Side-chain changes in a minibinder against an HTH luxR-type domain-containing protein

Target sequence: MNMQTTIRQCPLDTTDKEIIKMLAEGRSRKDIAFQRHVSESAICQRIQSASKMLRIPRKDAALVAVAFRNGWLS

Starting design: NMAAALLAAANPGLNPEDDPPEELIQLISILIDAFTEMRERMKDKKMKKKLQKAITKLTKHKKKLKKKAIKLVMKQGKSPDSRGVKALFAVLAQ

Predicted structure:
């Protein structure tokens, strides 16, 4: 049994990873947008692009879960 | 902390009337894998129990969605060349 998460090279840029870390803390897209001084639409577009790149559903939970499993949130 | 946040976020994202079954099945599979790994790493017995309950509930929901997806294919006349049907079978094979 492989108990370790296999770290895959992350296709996401630093900004996307910061957004995902805030999602993992339970922050809403609106709160993230406010803190980063951007529109909520800009956050949504980044999440949509990241989800499309990873070929996963456009859900915050899916993005956080995949990032966790690949070791991108450490 | 992340486990609690993800557990809370997972409940709103599982509304079957808003999403196609294949997308929900993929989401549930992703969550099951993540919660399983979190449970293996978790030392807090109360959180491990919460994670196991979530895994059990998600597994049960996934089975229901697979049955629903099969019924929808049979109702639609079983066109094997439909792009939506092919995507559905790929998800069901997971």
């Amino acid at each position: 049994m492989n108990m370790q998460t296999t770290i895959r090279q992350c296709p996401l840029d630093t900004t996307d990873k910061e957004i995902i870390k805030m999602l993992a803390e339970g922050r809403s897209r609106k709160d993230i947008a406010f803190q980063r001084h951007v529109s909520e639409s800009a956050i949504c577009q980044r999440i949509q692009s990241a989800s499309k790149m990873l070929r996963i559903p456009r859900k915050d939970a899916a993005l956080v879960a995949v990032a966790f499993r690949n070791g991108w949130l450490s | 902390n992340m486990a609690a946040a993800l557990l809370a976020a997972a409940n709103p994202g599982l509304n079957p009337e808003d999403d196609p079954p294949e997308e929900l099945i993929q989401l549930i599979s992703i969550l099951i894998d993540a919660f399983t790994e979190m449970r293996e790493r978790m030392k807090d017995k109360k959180m491990k129990k919460k994670l196991q309950k979530a895994i059990t509930k998600l597994t049960k929901h996934k089975k229901k969605l697979k049955k629903k997806a099969i019924k929808l294919v049979m109702k639609q006349g079983k066109s094997p060349d439909s792009r939506g049907v092919k995507a559905l079978f790929a998800v069901l094979a997971q």

All structures and statements about binding here come from computation, not experiment.

The first variant, L31E, replaces a leucine in binder helix 2 that packs against target A61. Set against the starting design, the initial reference, its predicted binding is far inferior. No reliable pose emerges, probably because a carboxylate is costly to bury against a nonpolar surface.

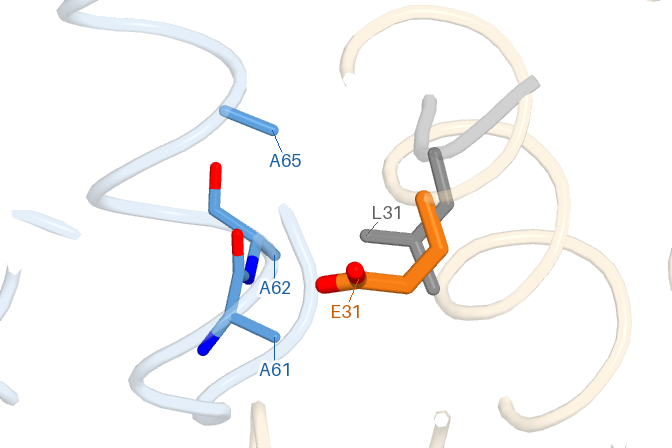
L31E overlaid on the reference pose near target A61, A62 and A65, with the old side chain gray, the new one orange and target residues blue. Throughout, dashed lines are the polar contacts of just the one model drawn; the description keeps to bonds found in a majority of the models.

L6K and G13V both alter helix 1, where L6 rests on target A61, V64 and A65, and G13 grazes target K59. This variant is likely much looser than the reference. The pose shifts: K6 lies against target A24, V13 has no steady contact, and binder M2 loses target V64, F68 and L73. A charged residue on the hydrophobic patch is a plausible cause, though G13V may contribute.

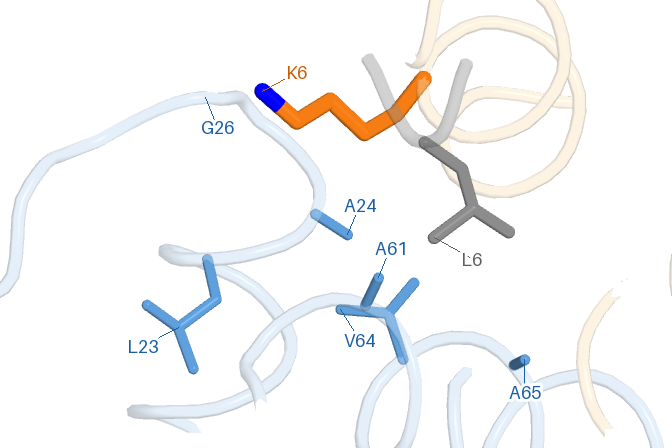
L6K with target A24, A61, V64 and A65.

The next variant pairs L6F with L27W, in helix 2, where the leucine contacts target K59 and A62. After these changes, predicted affinity is far lower. The complex cannot be modelled reliably, suggesting that one or both rings are too bulky.

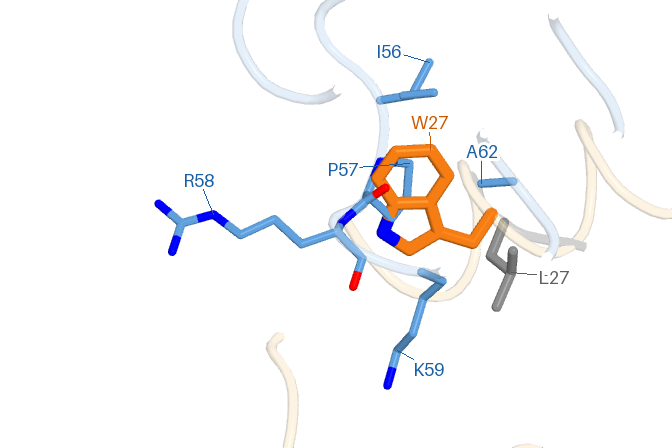
L27W overlaid on the reference pose near target P57, K59 and A62.

A34Y, E37L and E40D fall along helix 2. A34 packs on target A65 and R69, E37 touches target F68 and forms a salt bridge with R69, and E40 has no steady contact. Bearing these changes, the binder is expected to bind much less strongly. No dependable pose results; crowding by tyrosine is a possible but unisolated cause.

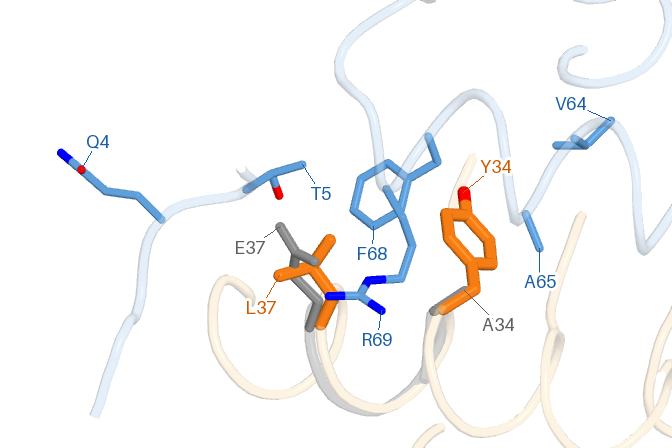
A34Y and E37L overlaid on the reference pose near target A65, F68 and R69.

A5I, L6I and E37W combine the same L6 and E37 sites with a helix 1 alanine that brushes target A24, E25 and G26. Against the reference, predicted binding is inferior. I5 packs on target A24, I6 keeps only V64, and W37 lies on F68 and R69 without the salt bridge. Binder M2 and D33 also lose packing. Branched isoleucine may fit position 6 poorly, but the effects cannot be separated.

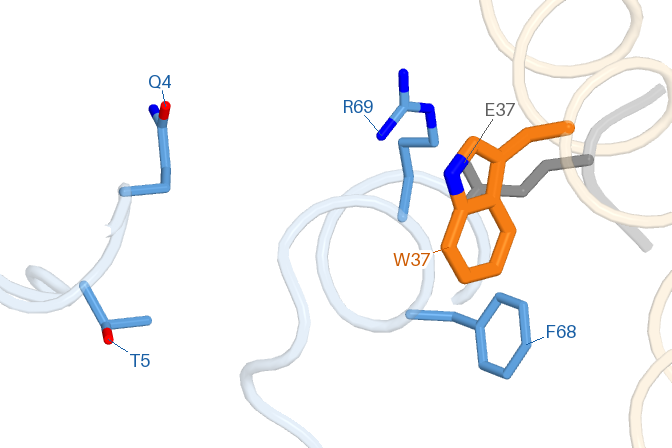
E37W with target F68 and R69.

A34R alone replaces the alanine facing target A65 and R69. The binder is likely far looser than the reference. It has no credible pose. As tyrosine here also accompanied a lost pose, the site probably lacks room, and repulsion from target R69 may add to the cost.

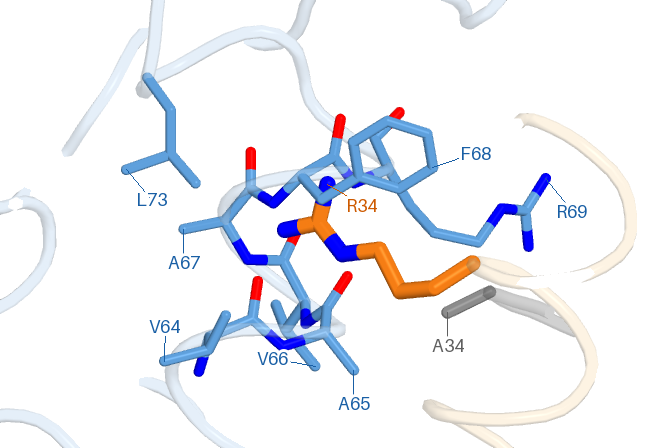
A34R overlaid on the reference pose near target A65, F68 and R69.

N1S, M2I and V85G follow. M2, in helix 1, contacts target A24, V64, F68 and L73, whereas the terminal N1 and helix 4's V85 make no steady contact. After these changes, predicted affinity is higher, and the variant becomes the reference. S1 grazes target A24, I2 packs only on L73, and G85 remains without contact. These contacts do not explain the gain, and no single change can be credited.

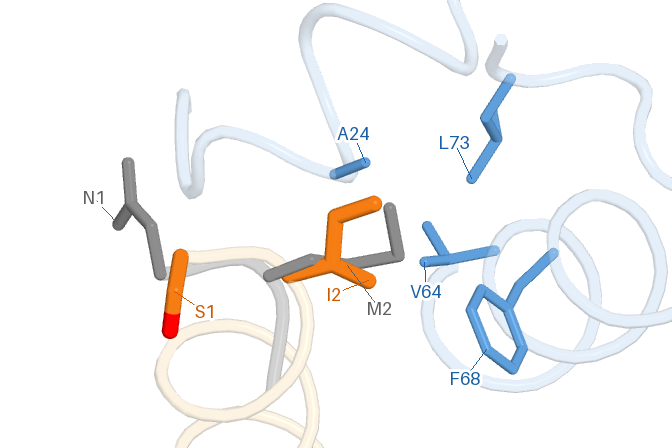
M2I and N1S with target A24, V64, F68 and L73.

A9E, L27F and L31Y alter a helix 1 alanine that skims target A61 and the leucines on target K59 and A62 (L27) and A61 (L31). Bearing them, the binder is predicted to bind far less strongly. Its pose is unresolved. Added charge and bulk around target A61 and A62 could each be responsible.

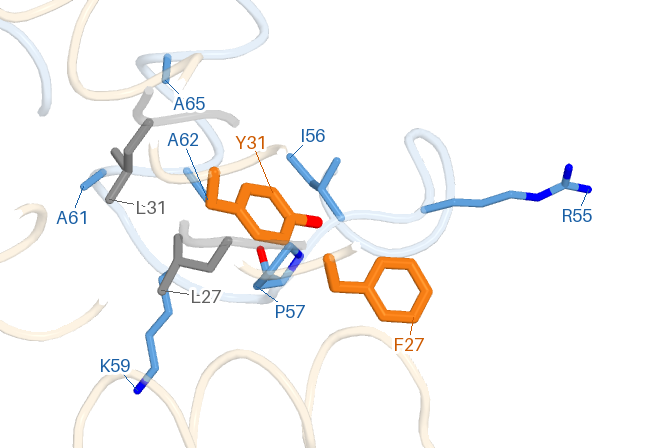
L31Y and L27F overlaid on the reference pose near target K59, A61 and A62.

L6F now appears alone, replacing the leucine on target A61, V64 and A65. Compared with the reference, its computed binding is far inferior. F6 retains target V64 and A65 but loses A61. Lysine and isoleucine here also lost A61, suggesting that leucine's shape matters as well as its hydrophobicity.

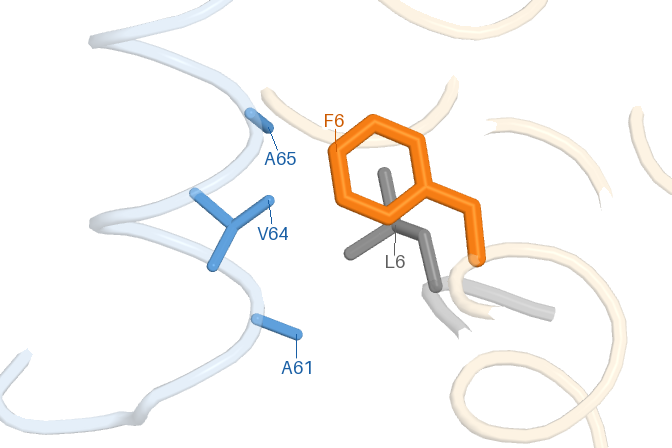
L6F with target A61, V64 and A65.

A9L enlarges the alanine that only just reaches target A61. The binder is likely tighter than the reference, and the change is carried forward. L9 packs on target D60, A61 and V64, while binder I2 gains target A24 and V64, and binder A5 settles on A24. Leucine appears to fill unused space and seat helix 1 more closely.

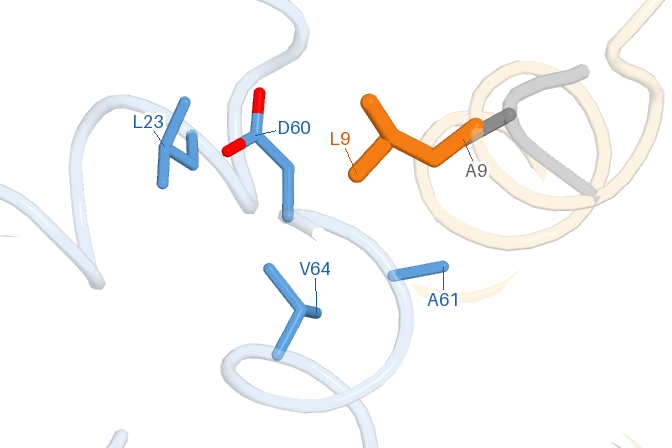
A9L with target D60, A61 and V64.

A5F and Q26Y introduce two rings. A5 rests on target A24, while Q26, in helix 2, hydrogen-bonds to the backbone of target R55 and packs on P57. After these changes, predicted affinity is far lower. F5 reaches target A24, G26 and V64, and Y26 keeps its contacts and adds I56. However, binder I2 loses target A24 and V64, and L9 loses V64, so F5 may displace its neighbours, although Y26 could share the blame.

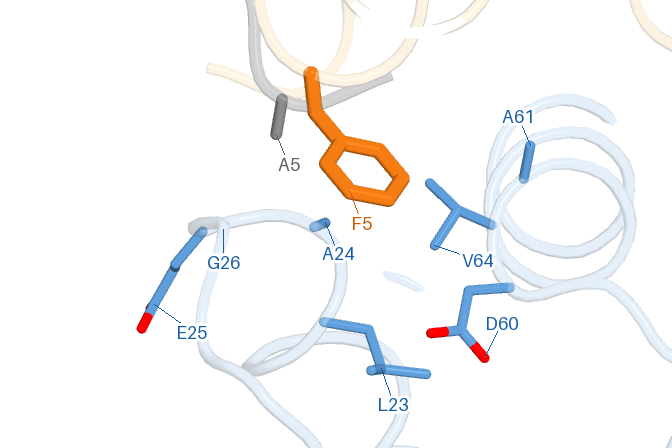
A5F with target A24, G26 and V64.

P12E and P16N replace prolines in helix 1 and the following loop, neither in steady contact with the target. Bearing both, the binder is predicted to bind more strongly and becomes the reference. Neither new residue makes a steady contact, but binder G13 gains a backbone hydrogen bond to target K59, L27 gains target A61, and I30 gains target A62. Removing one or both prolines may let the backbone settle more favorably.

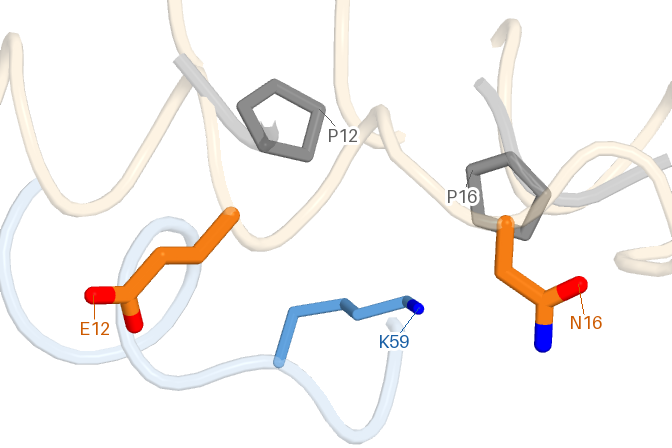
P16N and P12E with target K59.

E37A removes the glutamate that packs on target F68 and pairs with R69. Set against the reference, predicted binding is essentially indistinguishable, and the change is not retained. A37 touches only target R69. The salt bridge seems dispensable, perhaps because binder D33 also pairs with that arginine.

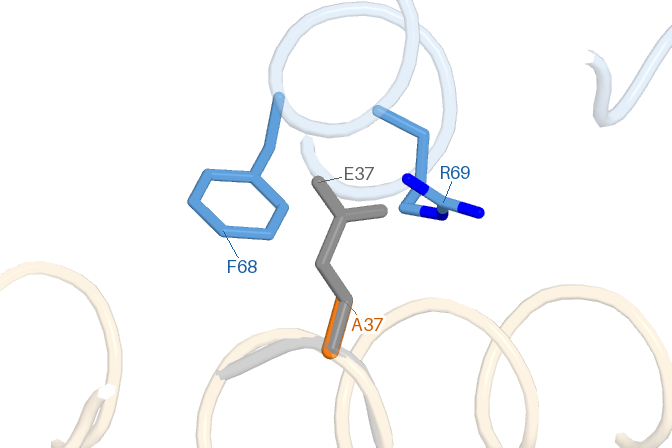
E37A with target F68 and R69.

Q26L replaces the glutamine that bonds to the target R55 backbone and rests on P57. The variant is likely on par with the reference, which stands. L26 keeps target P57 without the hydrogen bond, so that bond probably contributes little net benefit.

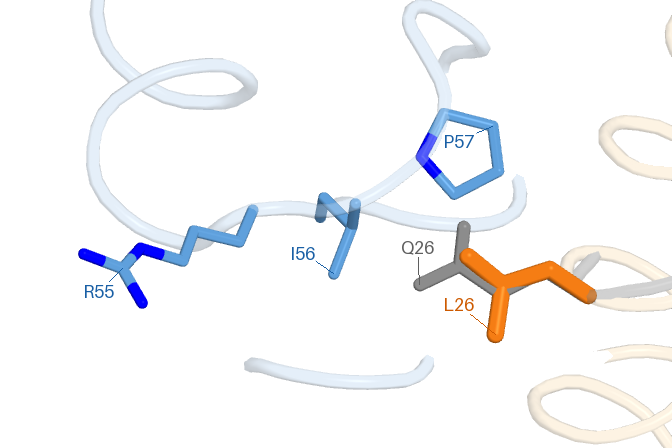
Q26L with target R55, I56 and P57.

Q26V revisits that glutamine, alongside A8K in helix 1 and K86R in helix 4, two sites without steady contacts. After these changes, predicted affinity is about the same, and none is kept. V26 packs on target P57, K8 and R86 remain unengaged, and binder L27 loses target A61. Packing on P57 again appears sufficient at position 26.

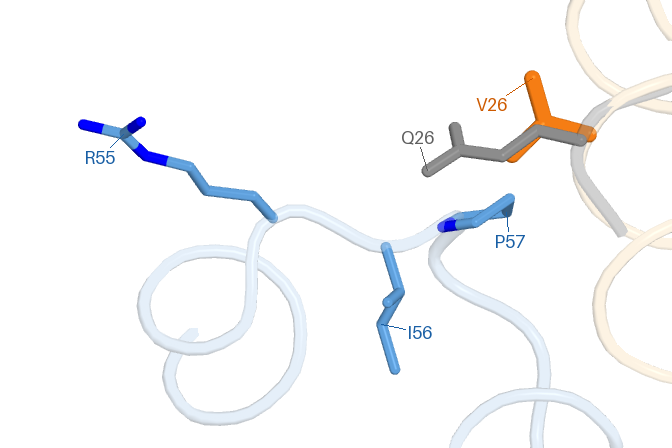
Q26V with target R55, I56 and P57.

E37K reverses the charge of the residue contacting target F68 and R69. Bearing it, the binder is expected to bind with roughly unchanged strength, so E37 stays. K37 packs on target R69 despite their like charges. As with alanine, the result suggests that charge matters little here, perhaps because water screens it.

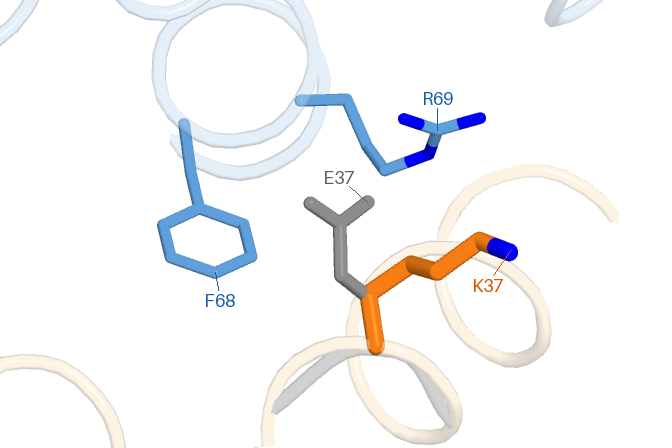
E37K with target F68 and R69.

The best design carries N1S, M2I, A9L, P12E, P16N and V85G, and is predicted to bind far better than the start, with a confidently modelled interface.

Final design: SIAAALLALANEGLNNEDDPPEELIQLISILIDAFTEMRERMKDKKMKKKLQKAITKLTKHKKKLKKKAIKLVMKQGKSPDSRGGKALFAVLAQ

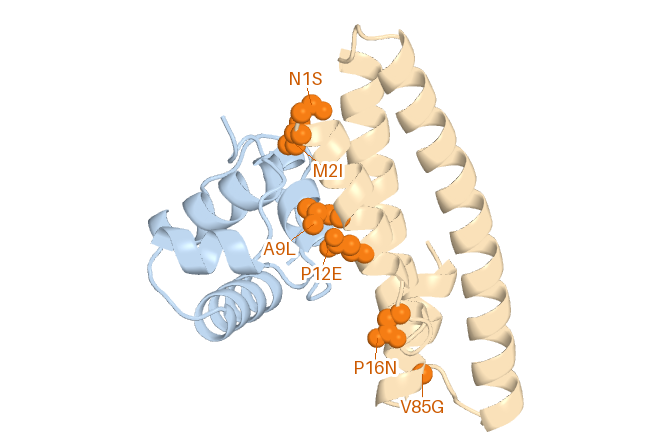
The final complex, with the target pale blue, the binder pale orange and side chains that differ from the start as orange spheres.

The predictions favor closely fitted aliphatic side chains over the target's A61, A62, V64 and A65 patch: binder leucines at 6, 9, 27 and 31, flanked by I2 and I30, with a small residue at 34. L31 lacks a steady contact in the final model, yet glutamate there was very costly. They also favor E12 and N16 over the proline pair, with binder G13 bonding to target K59. Binder D19 and D33 form salt bridges with target K59 and R69, though neither was varied. Position 26 accepts glutamine, leucine or valine, and position 37 glutamate, alanine or lysine. The clearest changes to avoid are phenylalanine at 6, glutamate at 31 and arginine at 34; rings at 5, 26, 27, 31, 34 and 37 are also suspect, but appeared only alongside other changes.